Student: An arginine sits near the end of one of the target's helices, offering a positive charge and a long stalk to lean against. What are we working with?

Tutor: The target is an S100-A1-like protein from Pantherophis guttatus, and the binder is a nanobody. All structures and binding outcomes here are computational estimates, with nothing measured.

Student: The target's sequence is: MPRQLERAMEIIINVFHQYSSKGGDKDKLSKKELKELLQKELGLETQKYPEGVDKIMRDLDQNGDGQVSFQEFVNLAVTVLITRNPSFSEET

The starting nanobody is: QVQLVETGGGLVQPGGSLRLSCAASGFPFFLFGVGWARQVPGKGLEWVSYINDQGTARYQDSVKGRFTISRDNAKSTVYLQMNSLKPEDTAVYYCATLYIRLRTLEPRYSWGQGTQVTVSS

Backbone model:
């Protein structure tokens, strides 16, 4: 039986691959795949605010290839986690 | 560059209302939460309210029921509606966000210049 944290990490990996495997490079997310993932899995209104997704891509995409690696996706997921849960993010 | 600009402060009598606005730019606004803090004269900085990316709001106990935070992602703007104002609400109000650099996860707090709210009879 996998430990709870190991199970959570497997879920993160599986969600990433569910979207990255739809086409192109099956180990990276295209902009379209990222938009779908963020909308369906994190409840972000990516279709309504396309300029916001463009900014996310520019901030994440280190090598400029227009795609998001697993590591870059994890950074985005952690960012959403922290900012959505203010007990972890607020400093006054 | 992350920018936050507060407007809407002023002088108001006790029991009155003000609406503060925080115009944000330079980051993917819809991804981040935004909050309000206030600097009370002679005291430290204290948080007032926070609204996350999903629109879930939190409030300091002393303002619950009187203040309402909201956001308009289309305008990249956060509002603080302040009703039933009291003299102890007198402060400089700052809009703030925890911007996390996506490439590095380095957290950076960004603050506006502040707007003065004075509640006096």
């Amino acid at each position: 039986m996998p430990r709870q944290l190991e199970r959570a990490m497997e879920i993160i990996i599986n969600v990433f691959h569910q979207y990255s495997s739809k086409g192109g490079d099956k180990d990276k997310l295209s902009k379209k795949e990222l938009k779908e993932l963020l909308q369906k899995e994190l409840g972000l209104e990516t279709q309504k605010y396309p300029e916001g997704v463009d900014k996310i891509m520019r901030d994440l995409d280190q090598n400029g290839d227009g795609q998001v690696s697993f590591q870059e996706f994890v950074n985005l997921a952690v960012t959403v986690l922290i900012t959505r849960n203010p007990s972890f993010s607020e400093e006054t | 560059q992350v920018q936050l600009v507060e407007t809407g402060g002023g002088l108001v009598q006790p029991g009155g209302s003000l609406r503060l606005s925080c115009a944000a730019s330079g980051f993917p606004f819809f991804l981040f939460g935004v909050g309000w803090a206030r600097q009370v004269p002679g005291k430290g900085l204290e948080w007032v309210s926070y609204i996350n990316d999903q629109g879930t709001a939190r409030y300091q106990d002393s303002v619950k029921g009187r203040f309402t935070i909201s956001r308009d992602n289309a305008k990249s703007t956060v509002y603080l509606q302040m009703n039933s104002l009291k003299p102890e609400d007198t402060a400089v109000y700052y809009c703030a966000t925890l911007y996390i650099r996506l490439r590095t996860l380095e957290p950076r707090y960004s603050w506006g210049q502040g707007t003065q709210v004075t509640v006096s009879s």

Tutor: Numbering is sequential along each chain, with no antibody scheme. Edited residues belong to the binder, and the residues they touch belong to the target.

Student: We begin with glutamine in place of Phe27 in CDR1 and histidine in place of Leu98 in CDR3. Phe27 grazes Lys55, and Leu98 grazes Thr83 and Ser89. Does the pair hurt or help binding?

Tutor: It is predicted to hurt badly, with no reliable pose. These hydrophobic residues may support the binder's own loops, but their effects cannot be separated.

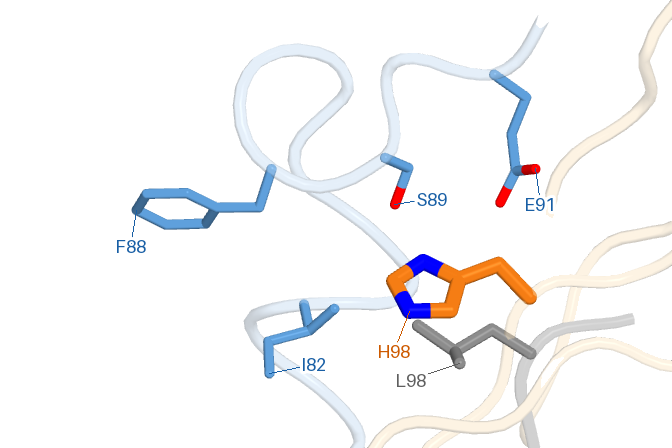
Histidine in place of Leu98 near target Ile82, Phe88, Ser89 and Glu91, with the old side chain gray, the new one orange and target residues blue. These views use one predicted model apiece and draw its polar contacts as dashes; some don't hold up in repeat predictions, and the text doesn't count them.

Student: Take phenylalanine in place of Asp53 in CDR2, which forms a salt bridge with that arginine, the target's Arg84. Gain, loss or neutral?

Tutor: A predicted loss, and the pose becomes uncertain. An uncharged ring cannot make the salt bridge, which is the likely cost.

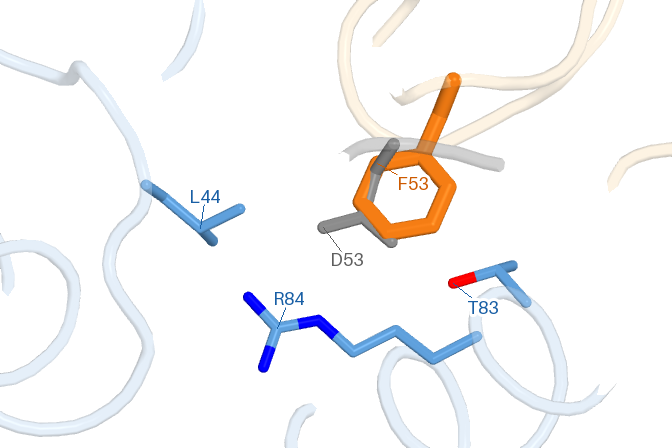
Phenylalanine in place of Asp53, with target Leu44, Thr83 and Arg84.

Student: Consider alanine in place of Asp53, the partner of Arg84, with proline in place of Arg101, a CDR3 residue without lasting target contact. Do they reduce affinity?

Tutor: Yes, predicted affinity falls sharply, and no dependable pose emerges. The acid is gone again, though proline could also distort CDR3.

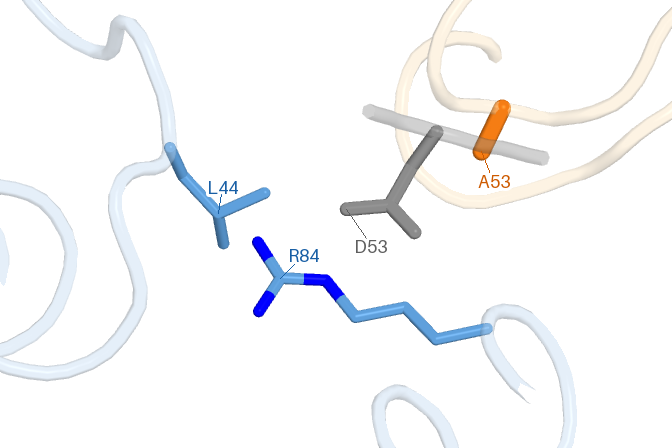
Alanine in place of Asp53, with target Leu44 and Arg84.

Student: In CDR1, Phe32 rests against Thr79 and Thr83. Does the binder bind better with tyrosine in place of Phe32?

Tutor: Yes, better in the prediction, and this becomes the current lead. The ring keeps both contacts, while binder Tyr99 loses its hydrogen bond to target Asp59. A hydroxyl may suit these partly polar surroundings, but no new bond explains the gain.

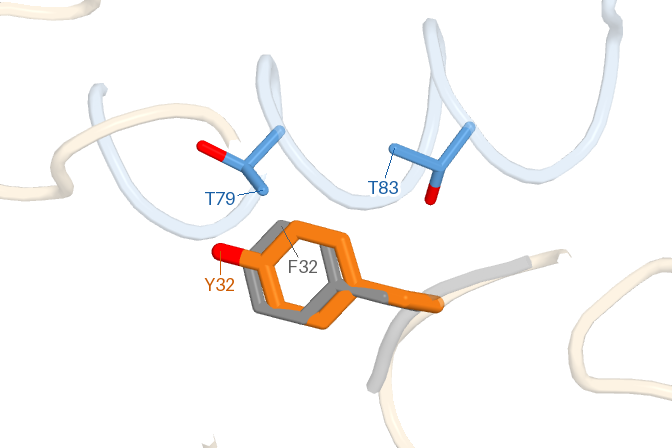
Tyrosine in place of Phe32, with target Thr79 and Thr83.

Student: What does arginine in place of Leu98 do to binding? The leucine now brushes Ile82, Thr83 and Ser89.

Tutor: It weakens predicted binding. Arginine only skims Ile82, Phe88 and Ser89, and binder Tyr50 loses both its hydrogen bond to the target's Thr83 backbone and its contact with Pro86. The long, charged side chain may unsettle its neighbours.

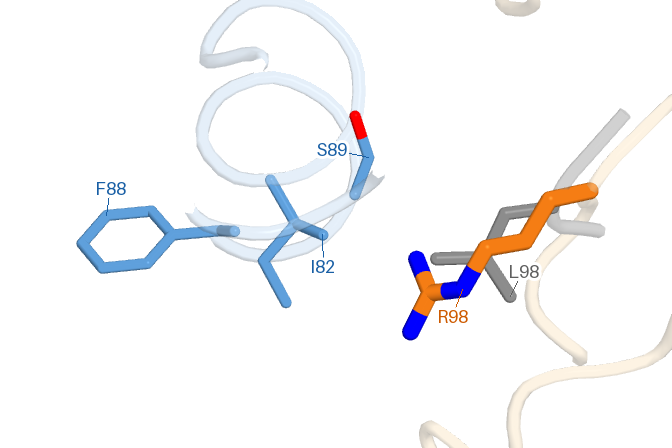
Arginine in place of Leu98, with target Ile82, Phe88 and Ser89.

Student: Leu31 in CDR1 lies against Leu44, Ile56, Leu76 and Val80, and its backbone hydrogen-bonds to Thr83. How do you rate threonine in place of Leu31?

Tutor: It hurts greatly in the model, leaving no trustworthy pose. A small, polar side chain is probably a poor match for that greasy pocket.

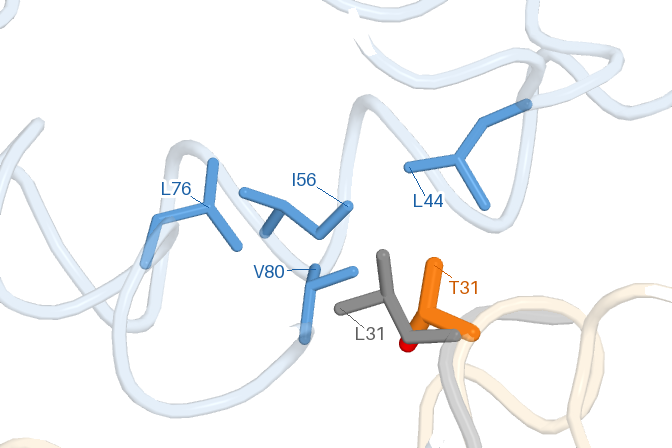
Threonine in place of Leu31, laid onto the earlier design's pose, with target Leu44, Ile56, Leu76 and Val80.

Student: The next step has histidine in place of both Gly33 in CDR1 and Arg103 in CDR3. Gly33 just reaches Thr83. Arg103 hydrogen-bonds to the backbones of Arg58 and Asp59, touches Asp59 and Gln62, and bonds to Asn75 through its own backbone. Do they hurt or help?

Tutor: They are expected to hurt severely. His103 keeps only Gln62 and Asn75. His33 hydrogen-bonds to target Thr83, but binder Leu31, Tyr32 and Tyr50 all lose their hold on that residue. Crowding at position 33 and shorter reach at 103 could both contribute.

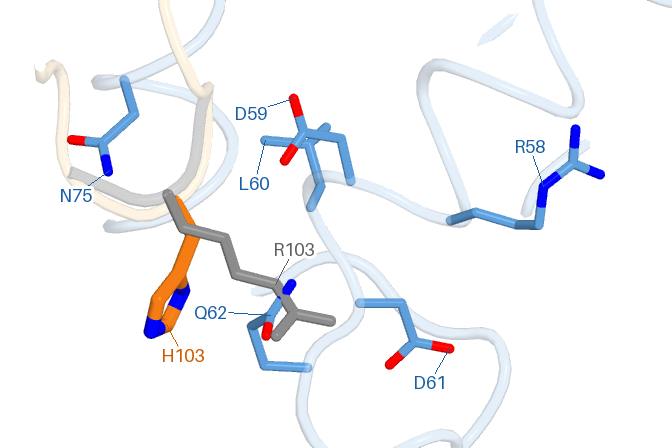
Histidine in place of Arg103, with target Arg58, Asp59, Gln62 and Asn75.

Student: Now pair histidine in place of Arg103 with tyrosine in place of Phe30, whose ring in CDR1 meets Leu44, Thr46, Tyr49, Gly52 and Ile56. Which label fits?

Tutor: A computed loss. Tyr30 gives up Ile56, and His103 again misses Arg58 and Asp59. Binder Asn52 also lets go of target Arg84, and binder Gln54 of target Gly43. Arginine's reach may matter, but neither edit is isolated.

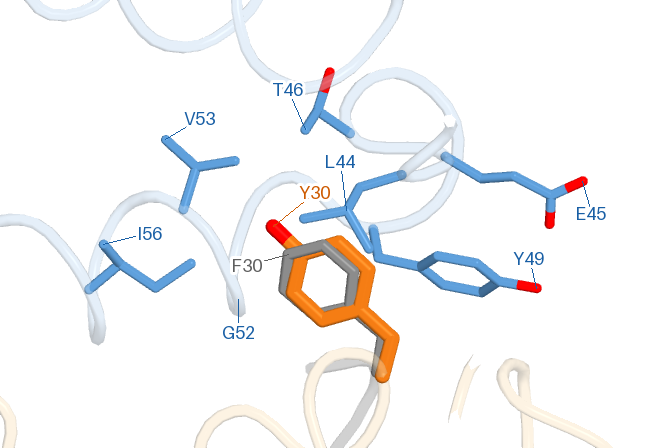
Tyrosine in place of Phe30, with target Leu44, Thr46, Tyr49, Gly52 and Ile56.

Student: Tyr109 in CDR3 leans on Glu91. Does phenylalanine in place of Tyr109 reduce affinity?

Tutor: Yes, modelled affinity drops steeply. The new ring merely grazes Thr92, while binder Pro28 loses target Gly52 and binder Phe30 loses target Tyr49. The hydroxyl may help hold the binder's shape, though the contacts hardly explain so large a drop.

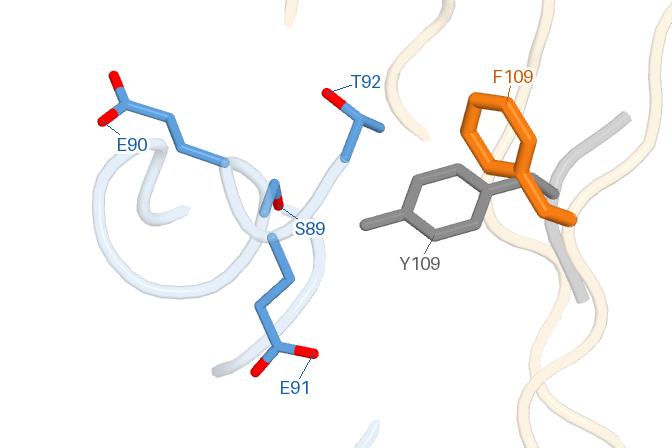
Phenylalanine in place of Tyr109, with target Ser89, Glu90, Glu91 and Thr92.

Student: Thr104 in CDR3 lightly touches Asn75. Is binding better with glutamine in place of Thr104?

Tutor: No, it is predicted to be about the same, so the current lead stays. Glutamine finds no steady partner, although binder Arg103 adds a hydrogen bond to the target's Asp61 backbone. Position 104 probably contributes little directly.

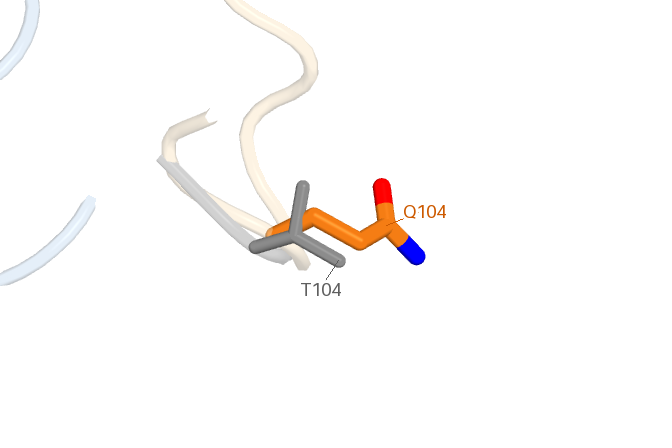
Glutamine in place of Thr104, with no target residue close enough to draw.

Student: Back to the pocket of Leu44, Ile56, Leu76 and Val80. What does phenylalanine in place of Leu31 do?

Tutor: It strengthens predicted binding and joins Tyr32 in the current lead. The ring keeps those contacts and adds Thr79, though the backbone bond to Thr83 goes. Binder Tyr99 regains its bond to target Asp59, and binder Arg103 bonds to target Asp61. The pocket seems to welcome a large hydrophobic group.

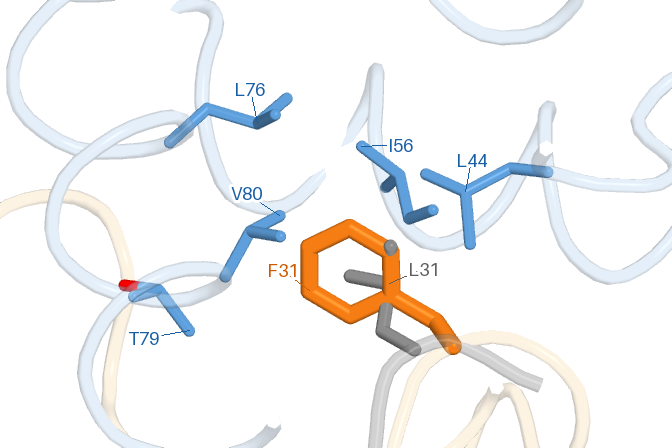
Phenylalanine in place of Leu31, with target Leu44, Ile56, Leu76, Thr79 and Val80.

Student: On this background, Leu98 brushes Ile82 and Thr83. Rate arginine in place of Leu98 here: helps, hurts or neutral?

Tutor: It hurts, and the predicted drop is large. Arginine only skims Ile82 and Ser89, while binder Tyr50 loses target Pro86 and binder Asn52 loses target Arg84. Both arginine variants lose CDR2 contacts, which suggests an indirect disturbance.

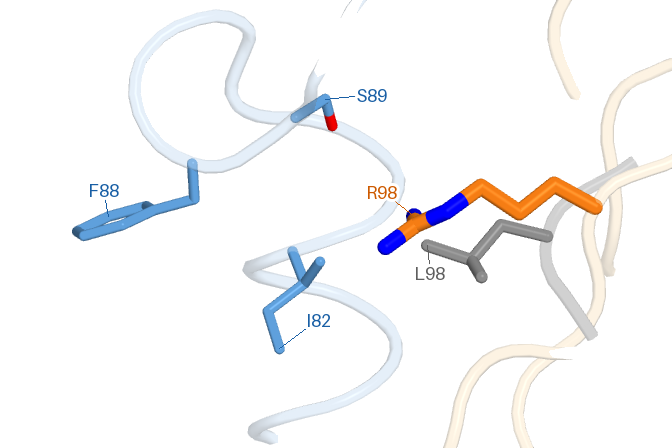
Arginine in place of Leu98, with target Ile82, Phe88 and Ser89.

Student: Take leucine in place of Phe31, in the pocket, and serine in place of Arg103, which now engages Asp59 through Gln62 as well as Asn75. Do they hurt or help?

Tutor: They hurt predicted binding. Leu31 recovers the Thr83 bond but loses Thr79, and Ser103 keeps only Gln62. Leucine already trails phenylalanine in the direct comparison, so serine's share is unclear.

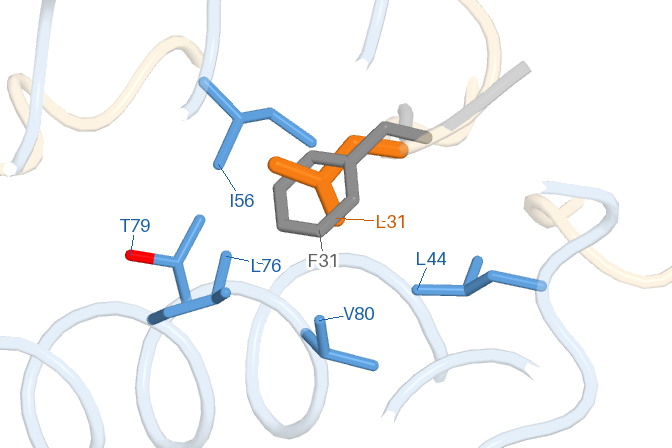
Leucine in place of Phe31, with target Leu44, Ile56, Leu76, Thr79 and Val80.

Student: What about valine in place of Pro28 with isoleucine in place of Phe31? The proline, also in CDR1, sits against Gly52, Lys55 and Ile56, and the phenylalanine occupies the pocket. Gain, loss or neutral?

Tutor: A predicted gain, and both enter the current lead. Val28 keeps proline's partners. Ile31 retains only Leu44 in the pocket but restores the backbone bond to Thr83, and binder Phe30 loses target Ile56. The thinner contacts do not explain the gain. The loop may settle more comfortably, but neither edit can take the credit alone.

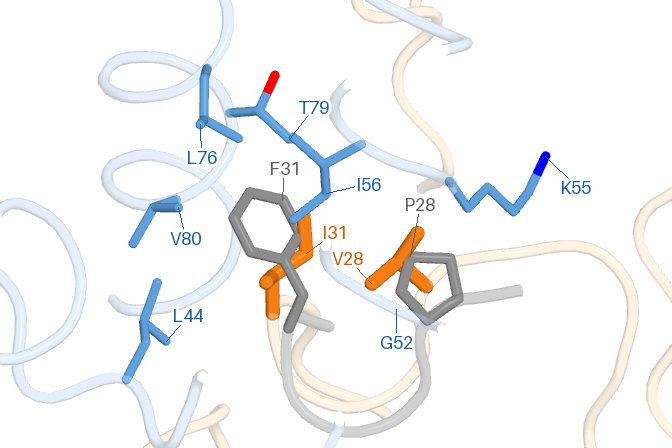
Valine in place of Pro28 and isoleucine in place of Phe31, with target Leu44, Gly52, Lys55, Ile56, Leu76, Thr79 and Val80.

Student: Gly26 in CDR1 makes glancing contact with Lys55. Does serine in place of Gly26 reduce affinity?

Tutor: Yes, computed affinity decreases. Serine makes the same faint contact, so the interface offers no explanation. Perhaps the loop needs glycine's backbone freedom.

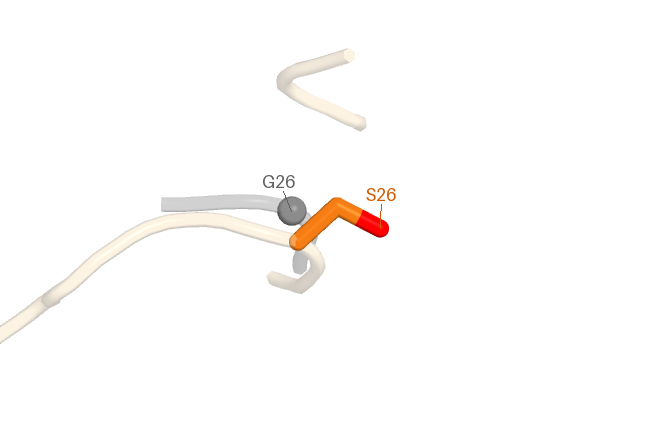
Serine in place of Gly26, with no target residue close enough to draw.

Student: Does the binder bind better with proline in place of Gly33, which just reaches Thr83?

Tutor: No, it is predicted to bind far worse. Pro33 and binder Ile100 now press against target Thr83, but binder Ile31 and Tyr50 lose their hydrogen bonds to it, and binder Asn52 no longer rests on target Arg84. As in the histidine variant, a side chain here seems to displace more useful contacts.

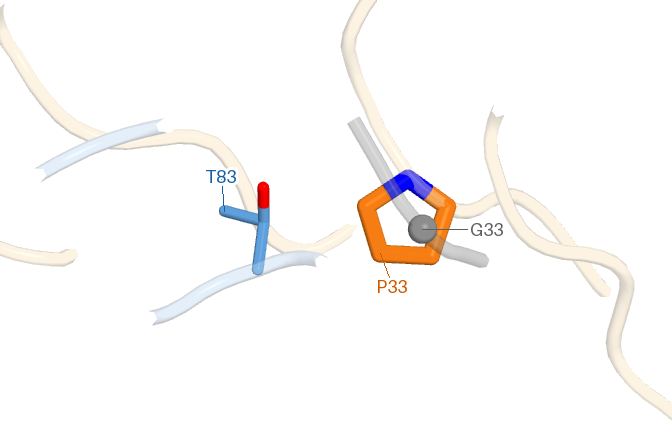
Proline in place of Gly33, with target Thr83.

Student: Which design comes out best overall?

Tutor: The one carrying Val28, Ile31 and Tyr32. It is predicted to bind far better than the start, with a confidently modelled interface. Its sequence is: QVQLVETGGGLVQPGGSLRLSCAASGFVFFIYGVGWARQVPGKGLEWVSYINDQGTARYQDSVKGRFTISRDNAKSTVYLQMNSLKPEDTAVYYCATLYIRLRTLEPRYSWGQGTQVTVSS

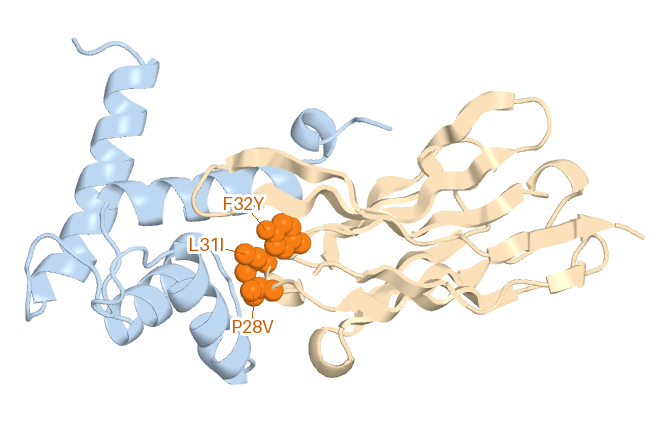
The final complex, with the target pale blue, the binder pale orange and side chains that differ from the start as orange spheres.

Student: So what does this target want from a binder?

Tutor: The predictions favor hydrophobic side chains at binder positions 28, 30 and 31, facing the target surface around Leu44, Gly52 and Ile56, and tyrosine at 32 against target Thr79 and Thr83. They favor an acid at binder position 53 for target Arg84, flanked by hydrogen bonds from binder Tyr50, Asn52 and Gln54. In CDR3, Ile100, Leu102 and Leu105 cover the target helix from Asn75 to Ile82, though no step tests them. Arg103 reaches the target backbone around Asp59, and its value is inferred only from paired edits.

The predictions also favor keeping binder Gly26, Gly33, Leu98 and Tyr109, despite their modest contacts. They argue against a small polar residue at 31, a positive charge at 98, removing the acid at 53, and anything that crowds target Thr83.